Scientist: The surface our nanobody covers is an acidic pocket, bordered by aromatic residues and a polar helix, on a bacterial nucleotidase.

The target is: MVISLLSIMHYTIKLSQMRIGVDLDGVVANFTKGWTEQYKIEFGKEIPESDITNWGLSKPLTHFNTELDFWNWAKDINGSSIFRNLETYENSVKVLTELSKEGHEVVILSSKPWWSIHDTLMWLGENKIPSREIHFIEDKWKVECDAYIDDAPHQIENYVREVPDKLILRFVREYNRPVKGAVDINNWMELTSLLEEHNL

The starting binder is: EVQLVESGGGLVQPGGSLRLSCTTSTSIFRRSTMGWYRQAPGKQRELVASITLADDTDYADSMKGRFTISRDNARNTVFLEMNNLTTEDTAVYYCNALAEYFPFFEVDYWGQGTQVTVSS

Folding the sequences together gives this model.
């Protein structure tokens, strides 16, 4: 078969490399399932994920009254933090691995308490997350990427404000909300098609 | 201690204008939807305007385009421009920050309020 010059040029265009900034908790790591299951084990109360409908817990779902009380519990569960043993979301590692094999850079952008970092690093290795570059940072937009994926409303809003020219993806969760200037994805299988649609 | 510091209130004649300011810490401002509320004597506190980190604004219907909310993120300051004021706008105006914290905590912060009085 003879490959035409137009086919070669088209193939070349499709191989352009991207830096893709990817959040962990709520995007790759199923934090909600992790803490609600552990909470049920330790305190006997079932908290359905469908009850977690806001980023902020204005109505108490747990007996914890403050963020500090929650973290004091979550940072030491049988010798490691909650972050050590989280499940991954369906197809998350598969899709990230495929993107990495296609030459894209997976850049991890995570805002976490300092005490969680060693457990998070072990978790990344155990789950074979294909990352070239890892940032533990609050102001995630300061890391230059071509696209950003997050679930936290304030992070998505900051991306839209600070880097409006970039592709900003809200991973749709029951506890977050649409943000003007961000594109919604509902599952990991949508990501590849969406990146091609926006010529990225 | 977190403080929201309002300024710019005062006495103004009907038809006049005022600009309210509210400043807070970087750590609160960068995670907050900022807002202005008001409370007239004998009435419930009501939303005047809010603005997200992405500059999406929301206004109470009764403001009818006379009020404009904006934010200066470099100075951690939110503003309310109030034009064509009437005596019905007389109230204490409160700055609000609705701050979102990982992993699912939301905190309302309130200023002490600034008096706006519209009278001839």
């Amino acid at each position: 078969m003879v490959i035409s010059l137009l086919s070669i040029m088209h193939y070349t265009i499709k191989l352009s490399q991207m830096r893709i900034g990817v959040d962990l908790d709520g995007v790759v790591a199923n934090f909600t399932k992790g803490w609600t299951e552990q909470y049920k084990i330790e305190f006997g109360k079932e908290i359905p994920e469908s009850d977690i409908t806001n980023w902020g817990l204005s109505k108490p779902l747990t007996h914890f009254n403050t963020e500090l009380d929650f973290w004091n519990w979550a940072k030491d569960i049988n010798g490691s933090s909650i972050f050590r043993n989280l499940e991954t979301y369906e197809n998350s590692v598969k899709v990230l691995t495929e993107l990495s094999k296609e030459g894209h850079e997976v850049v991890i952008l995570s805002s976490k308490p300092w005490w969680s970092i060693h457990d998070t690093l072990m978790w990344l290795g155990e789950n074979k997350i294909p990352s070239r570059e890892i940032h533990f940072i609050e102001d995630k937009w300061k890391v230059e990427c071509d696209a950003y994926i997050d679930d936290a409303p304030h992070q998505i809003e900051n991306y839209v404000r600070e880097v409006p020219d970039k592709l900003i993806l809200r991973f749709v969760r029951e506890y977050n909300r649409p943000v003007k200037g961000a594109v919604d994805i509902n599952n990991w299988m949508e990501l590849t098609s969406l990146l091609e649609e926006h010529n990225l | 201690e977190v403080q929201l510091v309002e300024s710019g209130g005062g006495l103004v004649q009907p038809g006049g204008s005022l600009r309210l300011s509210c400043t807070t810490s970087t750590s609160i401002f960068r995670r907050s939807t900022m807002g202005w509320y008001r409370q007239a004597p004998g009435k419930q506190r009501e939303l005047v305007a809010s603005i997200t980190l992405a500059d999406d604004t929301d206004y109470a219907d009764s403001m009818k385009g006379r009020f404009t909310i904006s934010r200066d993120n470099a100075r951690n300051t939110v503003f309310l421009e109030m034009n064509n004021l009437t005596t019905e706008d007389t109230a204490v105006y409160y700055c609000n920050a609705l701050a979102e914290y990982f992993p699912f905590f939301e905190v309302d912060y309130w200023g002490q309020g600034t008096q706006v009085t519209v009278s001839s």

Colleague: Every structure and effect here is computed, and none is confirmed by experiment. Numbering is sequential along each chain, with no antibody scheme.

Scientist: What do D56K in CDR2 and Y101R in CDR3 do?

Colleague: Binder Asp56 only grazes target Lys180, as Tyr101 does target Trp55 and Glu67. The pair is predicted to weaken binding greatly. No reliable pose emerges, which such light contacts don't explain.

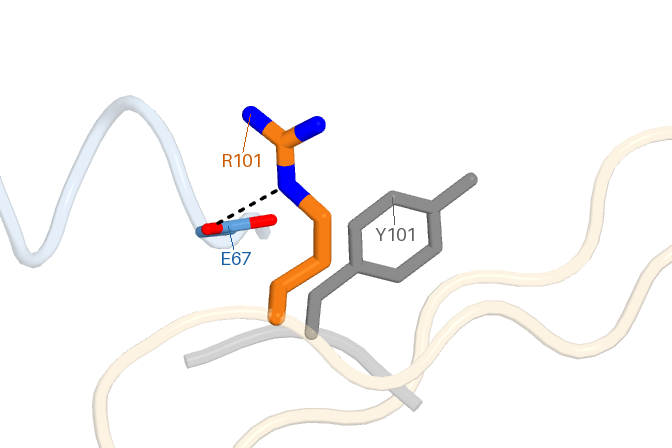
Y101R near target Glu67, with the old side chain gray, the new one orange and the target's residues blue. Dashes in these pictures mark polar contacts in a single prediction; the text goes by what most predictions agree on, which may be fewer bonds.

Scientist: And Y101V, F105I and E106A?

Colleague: Besides Tyr101's light contacts, Phe105 rests on target Thr66, Glu67 and Phe70, and Glu106 on target Gly56. This variant underperforms badly in silico and cannot be placed confidently. Lost aromatic packing may contribute.

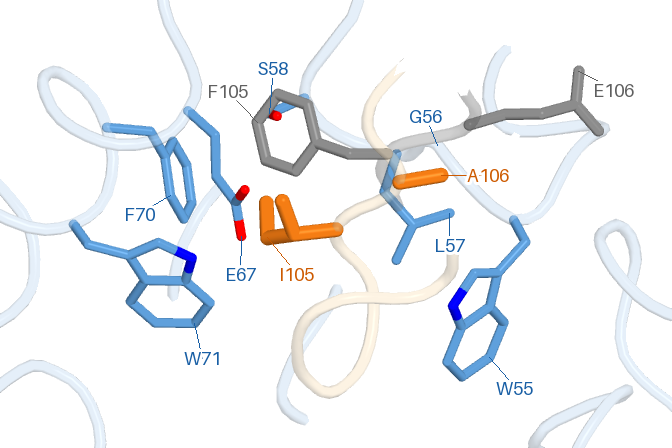
F105I and E106A near target Gly56, Glu67 and Phe70.

Scientist: What about E100G?

Colleague: Glu100 lies against target Trp55 and forms a salt bridge with Arg177. Glycine is predicted to strengthen binding and enters the parent sequence. Its backbone hydrogen-bonds to target His154, while binder Phe102 leaves target Trp55 for Lys112 and Pro113. Added flexibility may let CDR3 resettle.

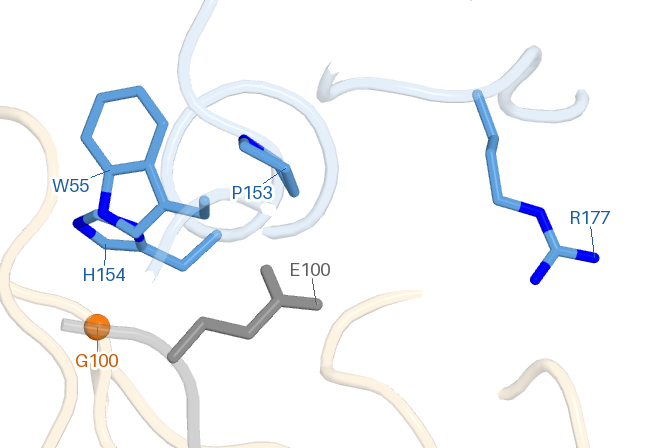
E100G near target Trp55, His154 and Arg177.

Scientist: How do R31K, D55Q and P103L fare?

Colleague: Arg31 pairs with target Glu138, Asp55 has no stable partner, and Pro103 touches target Asp25 and Phe31. Predicted binding weakens sharply, leaving no dependable pose. Arginine's reach or proline's rigidity may be missed.

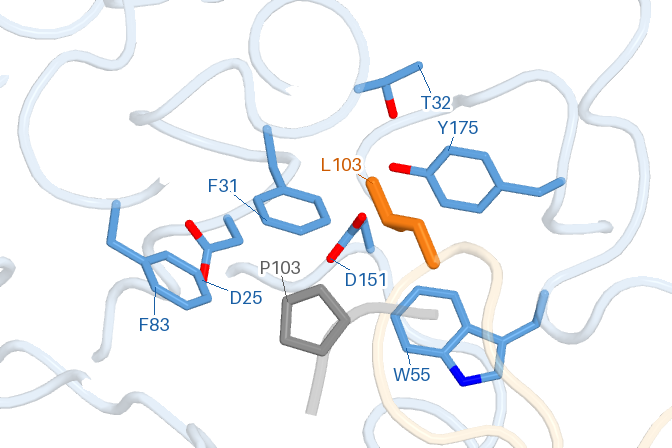
P103L near target Asp25, Phe31 and Phe83.

Scientist: And A54H, G100H and F104K?

Colleague: Ala54 meets target Glu157, Gly100 bonds to target His154, and Phe104 sits among target Phe31, Trp55 and Tyr175. The variant underperforms severely in silico, with no convincing placement. Burying lysine's charge among aromatic rings is one plausible cost.

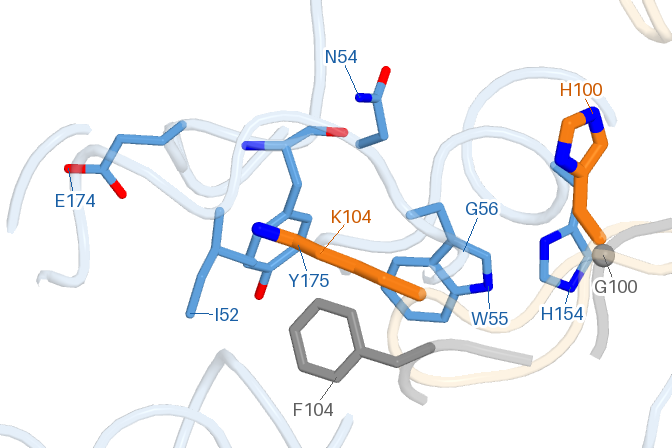
F104K and G100H, overlaid on the parent's pose, near target Trp55, His154 and Tyr175.

Scientist: What does D108S do?

Colleague: Binder Asp108 makes no lasting target contact. Serine is predicted to weaken binding greatly, and the pose becomes uncertain. The contacts offer no explanation.

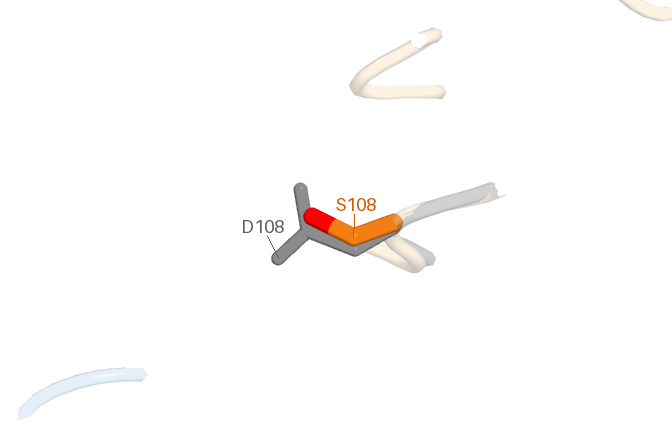
D108S overlaid on the parent's pose, with no target residue close enough to draw.

Scientist: And D55G with G100E?

Colleague: Asp55 lacks a steady partner, while Gly100 has its backbone bond to target His154. In silico the pair underperforms heavily and finds no trustworthy pose. Either mutation could alter the shape its loop prefers.

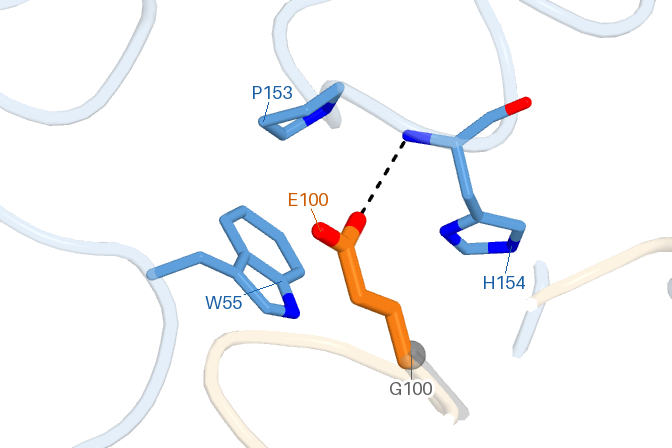
G100E near target Trp55, Pro153 and His154.

Scientist: What about Y101F and F102E?

Colleague: Tyr101's backbone bonds to target Trp55, and Phe102 leans on target Trp71, Lys112 and Pro113. This variant far outperforms the parent sequence in silico and replaces it. Phe101 keeps the backbone bond. Binder Glu102 nestles against target Trp55, Ser111 and Ala152, forming a salt bridge with Lys140 and a hydrogen bond with Gln155. These probably outweigh repulsion from nearby target Asp23, Asp150 and Asp151, though neither mutation is tested alone.

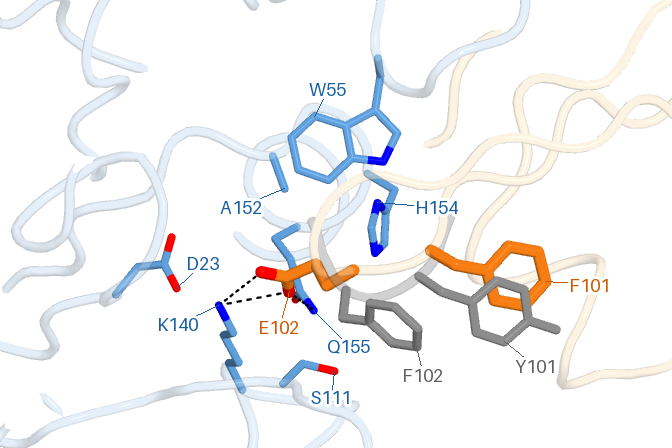
F102E and Y101F near target Trp55, Lys140 and Gln155.

Scientist: And P103K?

Colleague: Pro103 now contacts target Trp71, Phe83 and Pro113. Lysine is predicted to weaken binding greatly. It keeps those neighbours, adds target Lys112 and bonds to the backbone of target Ser111, but binder Glu102 loses some packing. Proline may hold the loop in a shape that extra contacts cannot replace.

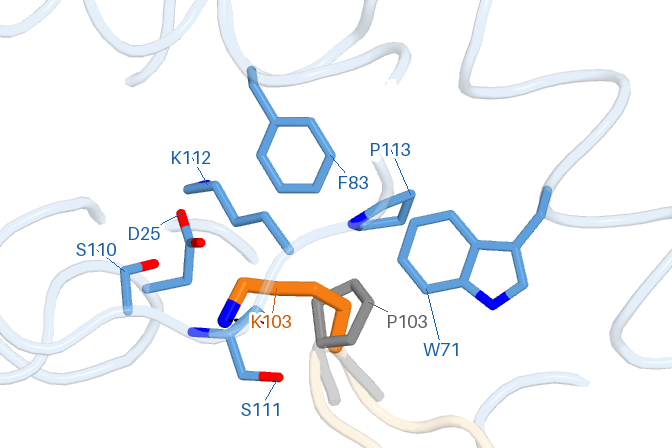
P103K near target Trp71, Phe83 and Ser111.

Scientist: How about R31N, L53E and A54W?

Colleague: Arg31 engages target Glu138 and His154, Leu53 covers target His154 and Glu157, and Ala54 meets target Glu157 and Val160. Modelled binding weakens drastically, without a credible pose. A lost salt bridge, repulsion between acids and tryptophan's bulk are all possible causes.

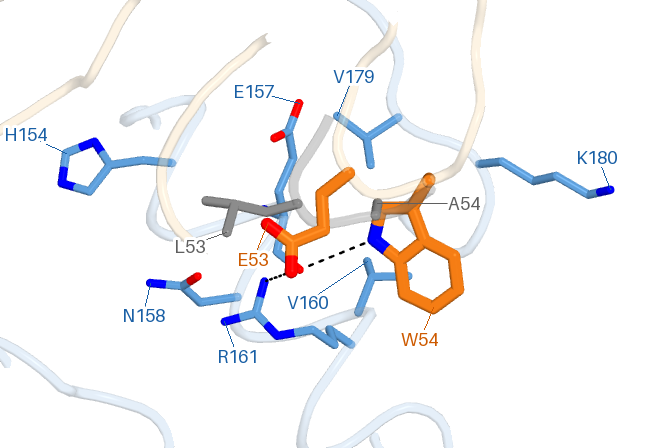
A54W and L53E near target His154, Glu157 and Val160.

Scientist: And R30Q, L53D and F101Y?

Colleague: Arg30 pairs with target Asp139, and its backbone bonds to target Asn158. Leu53 covers target His154 and Glu157, while Phe101 bonds to target Trp55. The variant underperforms badly in silico, its placement unresolved. Aspartate beside target Glu157 may be repelled.

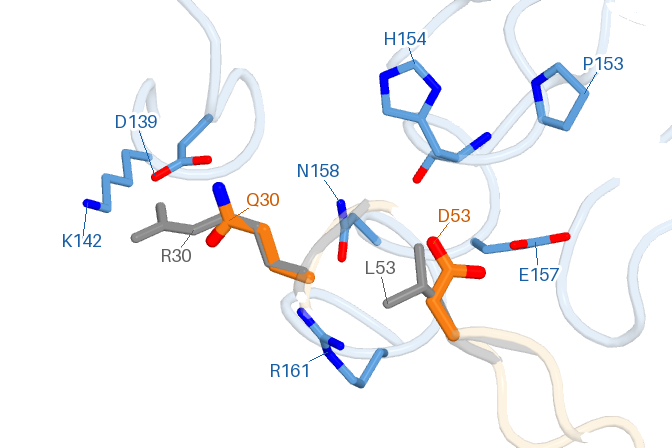
L53D and R30Q, overlaid on the parent's pose, near target Asp139, Glu157 and Asn158.

Scientist: What does A54S do?

Colleague: Ala54's methyl group fits against target Glu157 and Val160. Serine is predicted to weaken binding. It merely brushes target Glu157 and Arg161, suggesting that this spot prefers a small nonpolar group.

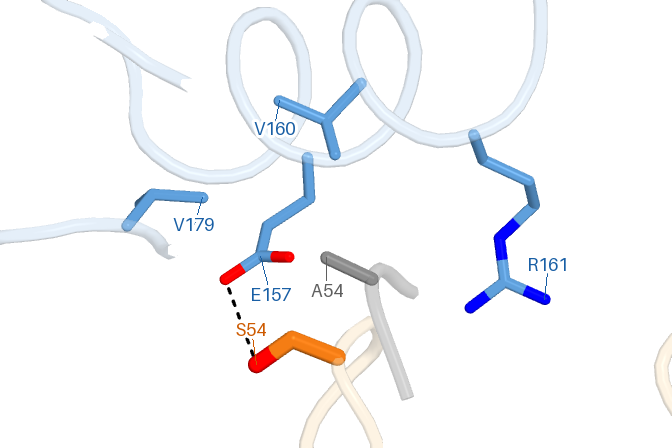
A54S near target Glu157, Val160 and Arg161.

Scientist: And R30S, F104M and D108S?

Colleague: Arg30 pairs with target Asp139 but sits near the target's positive Lys142. Phe104 contacts target Phe31, Ile52, Trp55, Gly56, Leu57 and Tyr175, and binder Asp108 remains unpartnered. The variant outperforms in silico, so all three mutations join the parent sequence. Ser30 keeps the backbone bond to target Asn158, shedding both the salt bridge and the repulsion. Flexible Met104 retains target Phe31, Trp55, Leu57 and Tyr175. Either could help, and D108S, harmful alone earlier, appears tolerable in this setting.

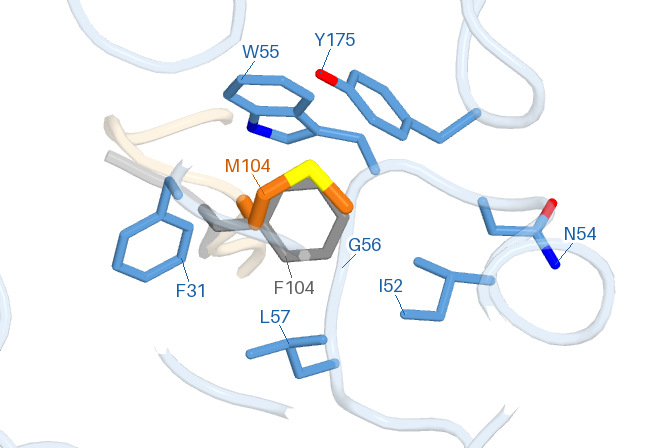
F104M near target Phe31, Trp55, Leu57 and Tyr175.

Scientist: What about F101E, M104F and E106A?

Colleague: Phe101 bonds to target Trp55, Met104 occupies that hydrophobic patch, and Glu106 rests on target Trp55 and Gly56. Predicted binding weakens sharply. Glu101 keeps the backbone bond and Phe104 reaches more neighbours, but Ala106 makes only glancing contact. Binder Thr52, Asn73 and Gly100 lose contacts with the target's polar helix, so the binder may have shifted.

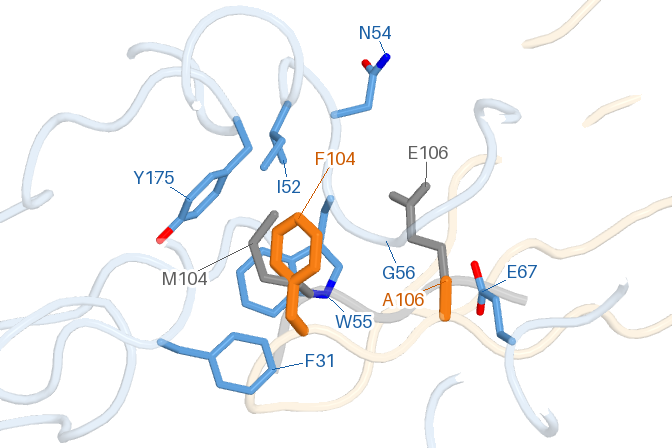
M104F and E106A near target Phe31, Trp55 and Gly56.

Scientist: And G100E, E102W and M104L?

Colleague: Gly100 bonds to target His154, Glu102 holds target Lys140 and Gln155, and Met104 fills the hydrophobic patch. In silico, this combination underperforms. Glu100 also hydrogen-bonds to target His154, and Leu104 keeps methionine's partners, but Trp102 turns toward target Trp71, Lys112 and Pro113. Losing the pocket's polar bonds is a likely cost.

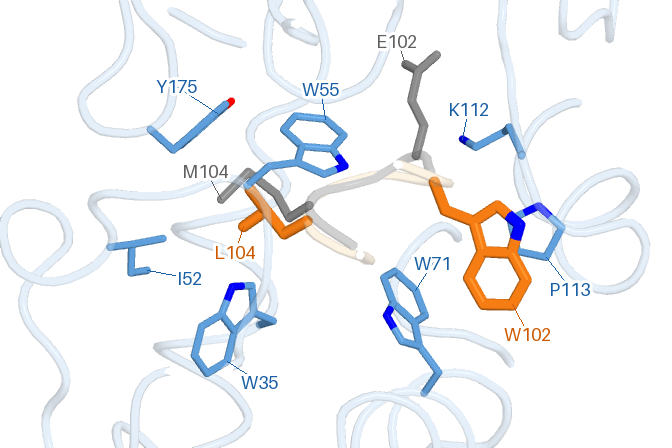
E102W and M104L near target Trp71, Lys112 and Tyr175.

Scientist: How does L53K fare?

Colleague: Leu53 lies over target His154 and Glu157, its backbone bonded to target Arg161. Lysine is predicted to weaken binding greatly. It stays on target Glu157 and bonds to Asn158, but loses His154 and Arg161. Leucine's branched, nonpolar shape probably fits this helix better.

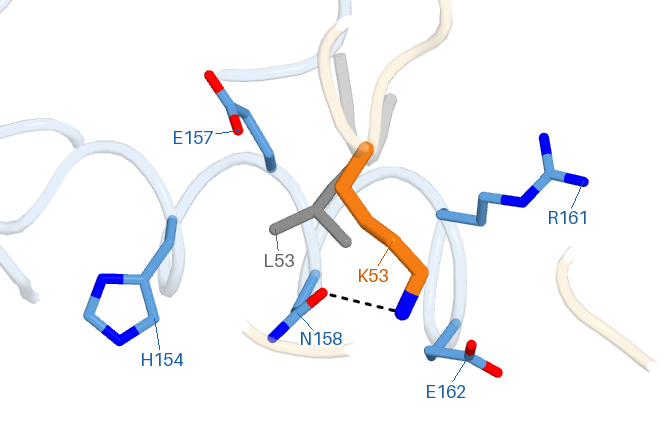
L53K near target His154, Glu157 and Asn158.

Scientist: And P103A with F105L?

Colleague: Pro103 touches target Phe31, Trp71 and Phe83, while Phe105 meets target Glu67 and Trp71, its backbone bonded to Trp55. The pair underperforms by a wide margin in silico. Ala103 loses target Phe31, Leu105 loses target Trp71, and binder Glu102 loses packing and its bond to target Gln155. The two rings may brace CDR3 in the pocket.

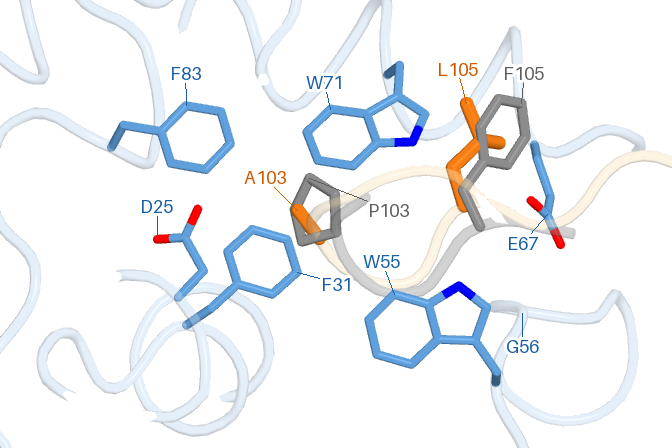
P103A and F105L near target Phe31, Trp71 and Phe83.

Scientist: Which design comes out best overall?

Colleague: The one carrying R30S, E100G, Y101F, F102E, F104M and D108S. It far outperforms the starting binder in silico, with a confidently predicted interface.

Its sequence is: EVQLVESGGGLVQPGGSLRLSCTTSTSIFSRSTMGWYRQAPGKQRELVASITLADDTDYADSMKGRFTISRDNARNTVFLEMNNLTTEDTAVYYCNALAGFEPMFEVSYWGQGTQVTVSS

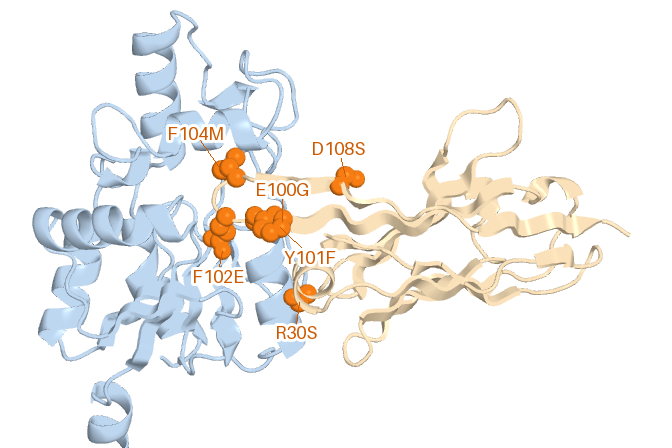
The final complex, with the target pale blue, the binder pale orange and side chains that differ from the start as orange spheres.

Scientist: So what does this target want from a binder?

Colleague: The predictions favor a CDR3 that combines a polar anchor with hydrophobic packing. Binder Glu102 reaches target Lys140 and Gln155, with flexible Gly100 and rigid Pro103 apparently positioning it. Binder Met104 and Phe105 cover the aromatic border, and the backbones of Phe101 and Phe105 bond to target Trp55. Along the target helix around Glu157, the predictions favor nonpolar leucine at binder position 53 and small alanine at 54, while binder Arg31 pairs with target Glu138.

They disfavor lysine at binder positions 53 and 103, and serine at 54. Acids at 53, bulk at 54 and lysine at 104 also look risky, though these appear only alongside other mutations. New contacts are best avoided when they come at the expense of the pocket anchor or the fit against the helix.